# Editing an antibody Fv against a cyclophilin TM1367-like domain

The target is a cyclophilin TM1367-like domain-containing protein from Alphaproteobacteria, possibly represented here by a single domain. Its binding site consists mainly of β-strands, with contributions from loops.

Target sequence: MQKKIKIEFLNNFIIVELDNTDTAKEIWDACPIKSVTNTWGKEIYFETGIKVVKEKSAKDIINLGEIAFWVEGSSIAIGFGATPISKVDEIRLVTKANIIGKTKSDLSILEVVNSGEIVIVDRIY

Starting Fv: VH: EVQLVQSGAEVKKPGESLKISCKGSGYDVTKSSIGWVRQMPGKGLEWMGMIYFSFSVTYYSEKFKVQVTISADKSISTAYLQWSSLKASDTAMYYCARMIYGKSRHFDYWGQGTLVTVSS VL: DIVMTQTPLSLSVTPGQPASISCRSSQSLLDYKGPTKLHWYLQKPGQSPQLLIYEVSNRASGVPDRFSGSGSGTDFTLKISRVEAEDVGVYYCMQLRNGRATFGQGTKVEIK

The site includes hydrophobic residues (F9, L10, V36, I118, I120), a largely aromatic cluster (W40, Y45, W70, V94) and polar residues such as S35, T37, N38, E47 and S115. Binder residues are labelled VH or VL, unlabelled residues belong to the target, and numbering is sequential along each chain. All structures and binding effects are computed, and none is measured experimentally. Each design is compared with the baseline, the best design so far.

## The VH loops and VL CDR-L3

Design 1 makes the edit VH Y101Q in CDR-H3, where the tyrosine rests against G116 and E117. The modelled interface improves, and this design becomes the baseline. The glutamine only grazes S115, but VH Y52 gains contact with V36 and VH R105 exchanges its G116 contact for a hydrogen bond to S115, while VL N98 leaves E47. The smaller side chain may let neighbouring residues settle more favourably.

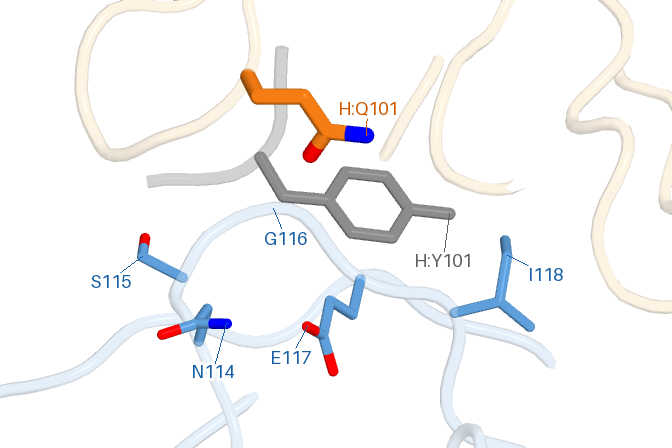
VH Y101Q beside target residues N114 to I118, with the old side chain gray, the new one orange and the target's residues blue. Here and below, any dashes link polar atoms that lie close in one sampled model; a bond that most other predictions lack is treated as absent in the text.

Design 2 introduces VH F55Y in CDR-H2, whose phenylalanine lies against E8, F9, L10, I118 and I120. Predicted affinity falls sharply. No reliable binding pose emerges, possibly because the added hydroxyl is hard to accommodate in this mostly nonpolar patch.

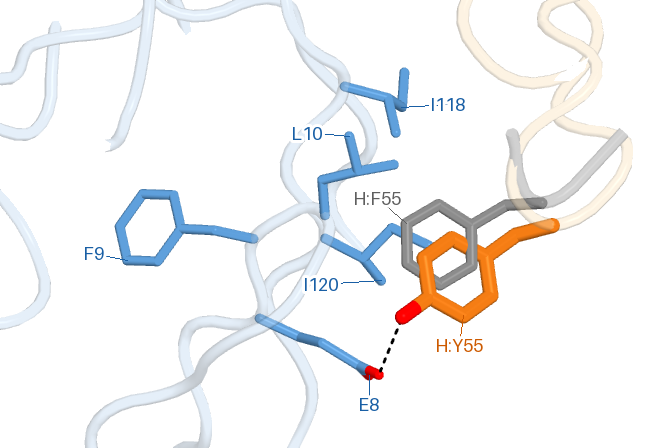
VH F55Y with target E8, F9, L10, I118 and I120.

Design 3 carries VH K103H/VL N98F. The CDR-H3 lysine touches T39, and the CDR-L3 asparagine hydrogen-bonds to S35 and the V36 backbone. This design is expected to be a weaker binder. The histidine bonds to T39 and reaches S115, but the phenylalanine merely leans on E47, and VH K31 loses L10. Losing the asparagine's hydrogen bonds may outweigh the gains, although neither edit is tested alone.

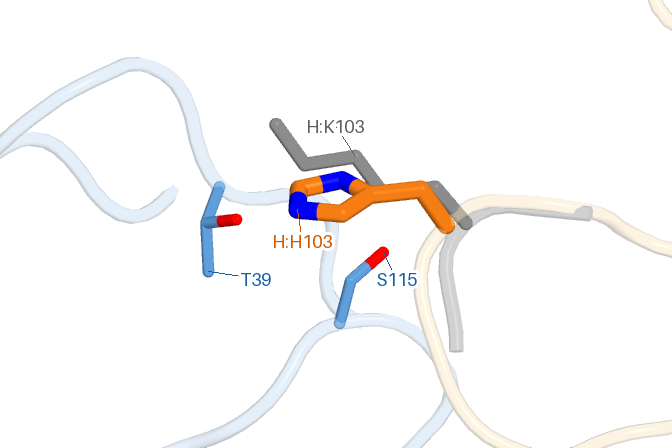
VH K103H with target T39 and S115.

## The aromatic cluster and the patch around I118

In design 4, VL K33Y/R97Y replaces two basic residues. The CDR-L1 lysine lies against W40, Y45, W70 and V94 and forms a salt bridge with E43, while the CDR-L3 arginine contacts E47. The modelled interface deteriorates severely. With no dependable pose, the cause is uncertain, and both altered charge and ring bulk are candidates.

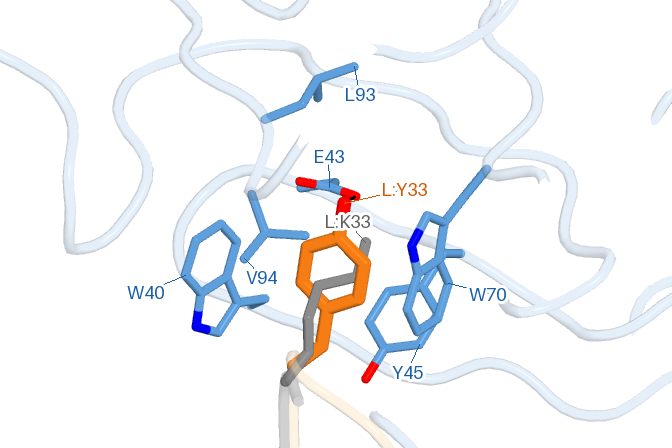
VL K33Y with target W40, E43, Y45, W70, L93 and V94.

Design 5, VH Y52H/F55Y, alters two CDR-H2 rings: the tyrosine on V36 and I118, and the phenylalanine spanning E8 to L10, I118 and I120. It is predicted to bind far more weakly, and the Fv cannot be placed reliably. VH F55Y alone has a similar effect, so the histidine's contribution is unknown.

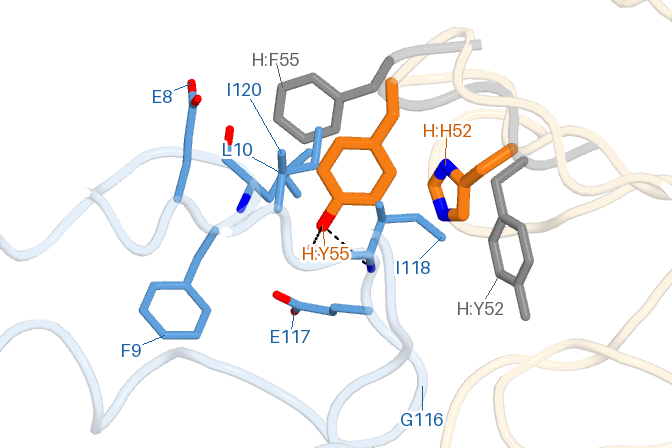
VH Y52H/F55Y with target E8 to L10, G116 to I118, and I120.

Design 6 makes the single edit VL K33W, replacing the lysine that meets both the aromatic cluster and E43. The edit is expected to reduce affinity greatly. No convincing pose is found; the rigid indole is probably too bulky for a space occupied by a slender, flexible chain.

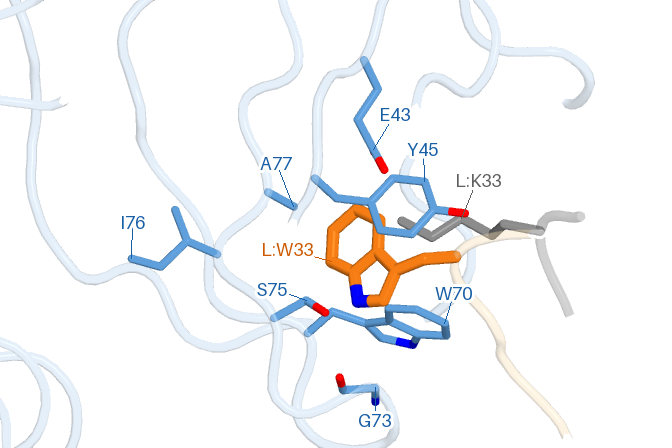
VL K33W laid onto the earlier design's pose, with target E43, Y45, W70, G73 and S75 to A77.

Design 7 tests VL K33Y alone, at the same contact with the cluster and E43. Predicted affinity falls steeply, and the binding geometry is unresolved. This edit is thus enough to produce a loss like that of design 4, perhaps because a ring fits poorly among the target's own rings.

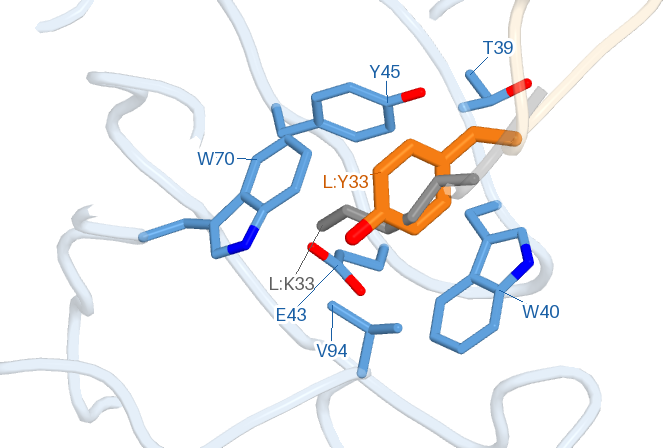
VL K33Y with target T39, W40, E43, Y45, W70 and V94.

Design 8, VL K33Y/K37Y, replaces that lysine together with another in CDR-L1 that only brushes N38. The result is expected to be a much weaker binder. It has no trustworthy pose, and the second tyrosine evidently does not compensate for the first.

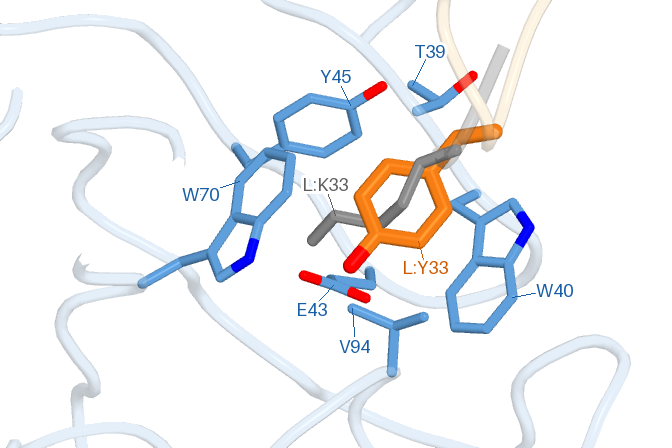
VL K33Y in design 8, with target T39, W40, E43, Y45, W70 and V94.

Design 9 combines VH F55L/VL Y32F. The phenylalanine covers E8 to L10, I118 and I120, whereas the CDR-L1 tyrosine lightly touches W70 and V94. The modelled interface deteriorates markedly. VL F32 meets W70 and E72, but the leucine retains only I118. Reduced hydrophobic coverage is a plausible cause, though the edits are not separated.

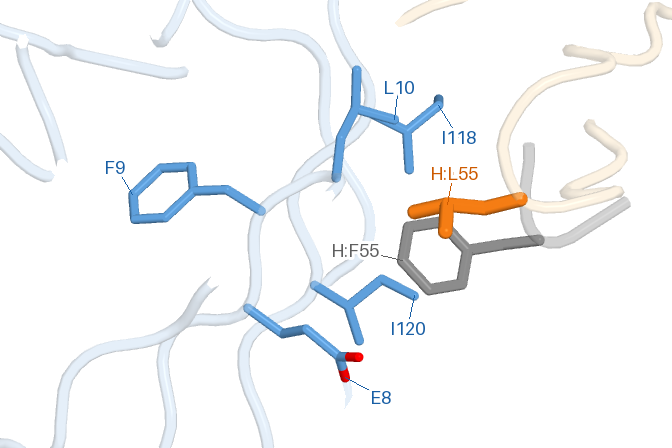
VH F55L with target E8, F9, L10, I118 and I120.

Design 10, VH F55Y/VL K33F, changes both the phenylalanine on the I118 patch and the lysine at the cluster and E43. It is predicted to bind much more weakly, with no credible pose. VH F55Y could account for this alone, leaving the effect of the new VL ring undetermined.

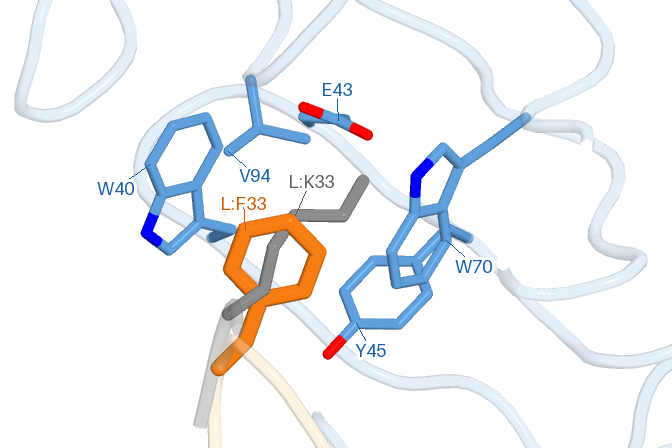
VL K33F with target W40, E43, Y45, W70 and V94.

In design 11, VL K33L puts a branched aliphatic residue where lysine meets the cluster and E43. A large fall in predicted affinity follows. Leucine keeps contact with W40, Y45, W70 and V94 but cannot form the salt bridge. Touching the cluster therefore seems insufficient, and the contacts do not establish whether charge or shape is responsible.

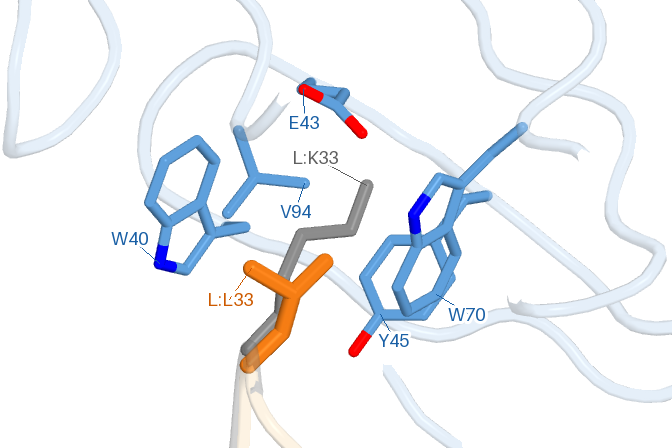
VL K33L with target W40, E43, Y45, W70 and V94.

## The polar contacts of CDR-H3 and CDR-L3

Design 12 carries VH V57P/R105I. The CDR-H2 valine touches I118, and the CDR-H3 arginine hydrogen-bonds to N38, S115 and the T37 backbone. Together the edits are expected to reduce affinity substantially, and the pose is indeterminate. Isoleucine's side chain cannot make those bonds and proline may distort CDR-H2, so either could contribute.

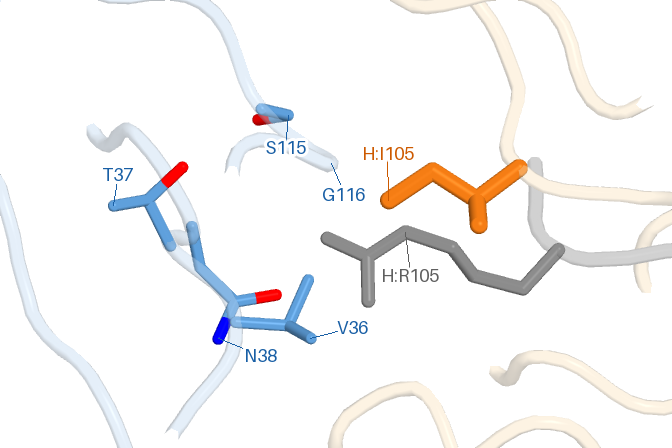
VH R105I with target V36, T37, N38, S115 and G116.

Design 13, VH R105Q/VL Y32F, replaces the same hydrogen-bonding arginine and the tyrosine that skims W70 and V94. Predicted affinity rises, and both edits join the baseline. VH Q105 bonds to S115 and rests on G116, VH Q101 gains E117, and VL F32 just reaches W70. A shorter, neutral hydrogen-bonding residue may suit this spot, but neither edit can be credited alone. The tolerance of VL Y32F here also points toward VH F55L as the liability in design 9.

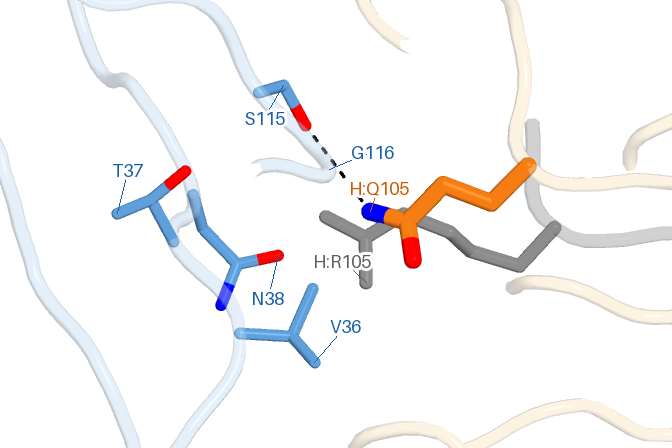
VH R105Q with target V36, T37, N38, S115 and G116.

Design 14 introduces VH F55V/VL R97E. The phenylalanine now contacts E8, F9, I118 and I120, and the arginine forms a salt bridge with E47. The Fv is predicted to bind far more weakly, in a different pose. Valine touches K34 and I118, while glutamate finds no lasting partner. Both lost coverage and repulsion from E47 are plausible causes.

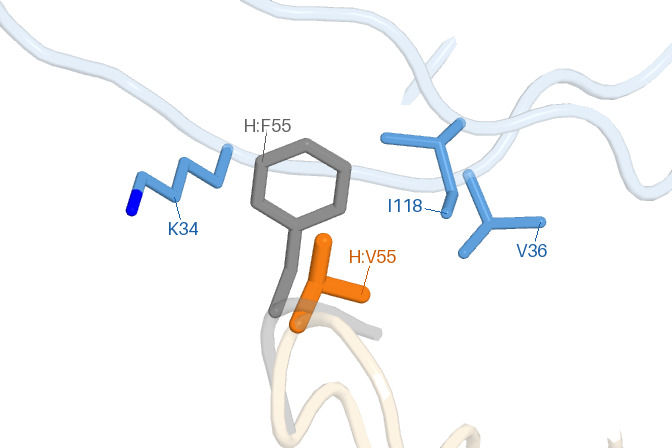
VH F55V, with the old binder laid onto the new pose, beside target K34, V36 and I118.

Design 15, VL F32S/G99M, changes residues in marginal contact with W70 and V36, respectively. The modelled interface deteriorates. Serine grazes W70 and V94 and methionine settles against V36, but VH F55 loses F9, VL R97 its E47 salt bridge, and VL N98 its S35 hydrogen bond. Replacing the glycine may shift CDR-L3, although the serine could also contribute.

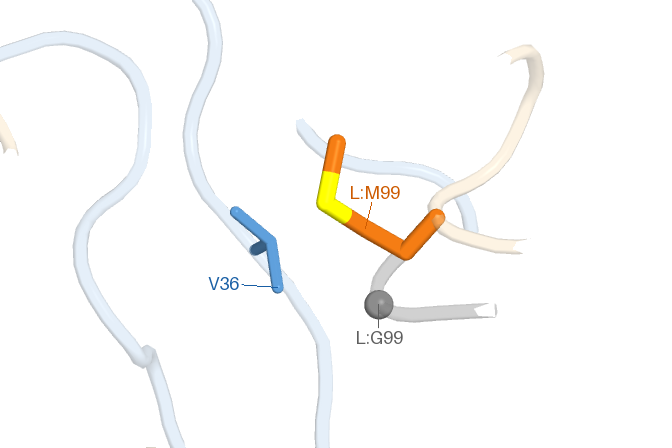
VL G99M with target V36.

## CDR-H1 and CDR-L1

Design 16 carries VH T30I/VL K33P. The CDR-H1 threonine scarcely reaches L10, while the lysine engages the aromatic cluster and E43. This design is predicted to bind more tightly and becomes the baseline. Isoleucine makes fuller contact with L10, and proline retains W40, Y45, W70 and V94 without the salt bridge. New hydrogen bonds link the VL G34 backbone to Y45, and VH Q105 to N38 and the T37 backbone. Unlike leucine, proline may hold CDR-L1 in a favourable shape, but its effect cannot be separated from the isoleucine's.

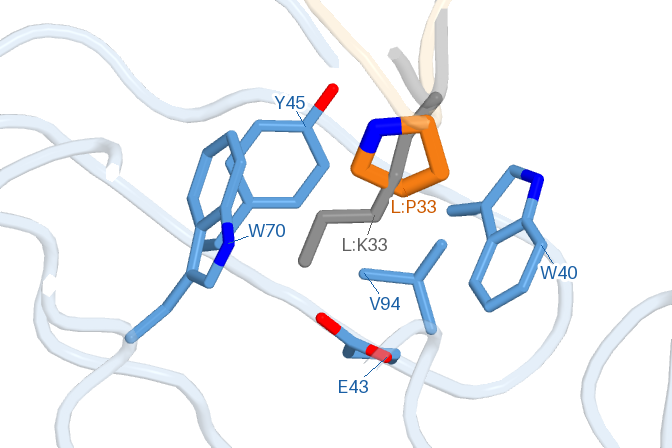
VL K33P with target W40, E43, Y45, W70 and V94.

## The whole interface

Design 16 is the best overall, carrying VH T30I/Y101Q/R105Q and VL Y32F/K33P. Its interface is modelled with confidence, and it is expected to be a much stronger binder than the starting Fv.

Final Fv: VH: EVQLVQSGAEVKKPGESLKISCKGSGYDVIKSSIGWVRQMPGKGLEWMGMIYFSFSVTYYSEKFKVQVTISADKSISTAYLQWSSLKASDTAMYYCARMIQGKSQHFDYWGQGTLVTVSS VL: DIVMTQTPLSLSVTPGQPASISCRSSQSLLDFPGPTKLHWYLQKPGQSPQLLIYEVSNRASGVPDRFSGSGSGTDFTLKISRVEAEDVGVYYCMQLRNGRATFGQGTKVEIK

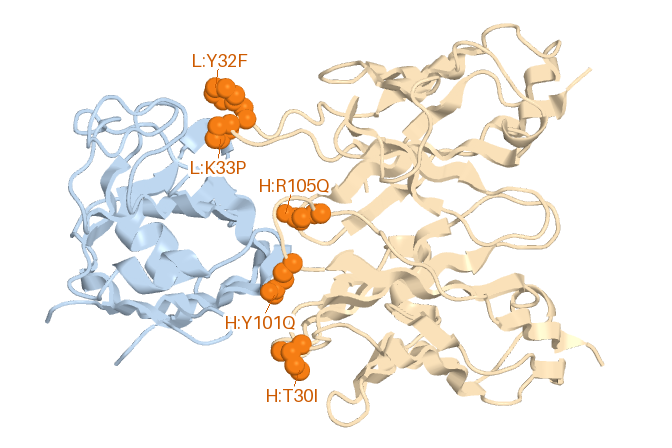
The final complex, with the target pale blue, the binder pale orange and side chains that differ from the start as orange spheres.

The predictions favour hydrophobic coverage of F9, L10, V36, I118 and I120. Phenylalanine at VH 55 is central, supported by VH Y52, V57, Y59 and I30. At the polar surface they favour glutamine at VH 101 and 105, with the VH G102 backbone bonded to S115, VL R97 paired with E47, and VL N98 bonded to S35 and V36. At the aromatic cluster they favour a compact proline at VL 33, next to VL F32, with lysine also accommodated. Of the retained edits, only VH Y101Q is assessed alone.

The predictions disfavour tyrosine at VH 55 and tyrosine, tryptophan or leucine at VL 33. On the less direct evidence of paired edits, they also argue against smaller aliphatic residues at VH 55, a nonpolar residue at VH 105, a negative charge at VL 97, and bulky hydrophobic residues at VL 98 or 99.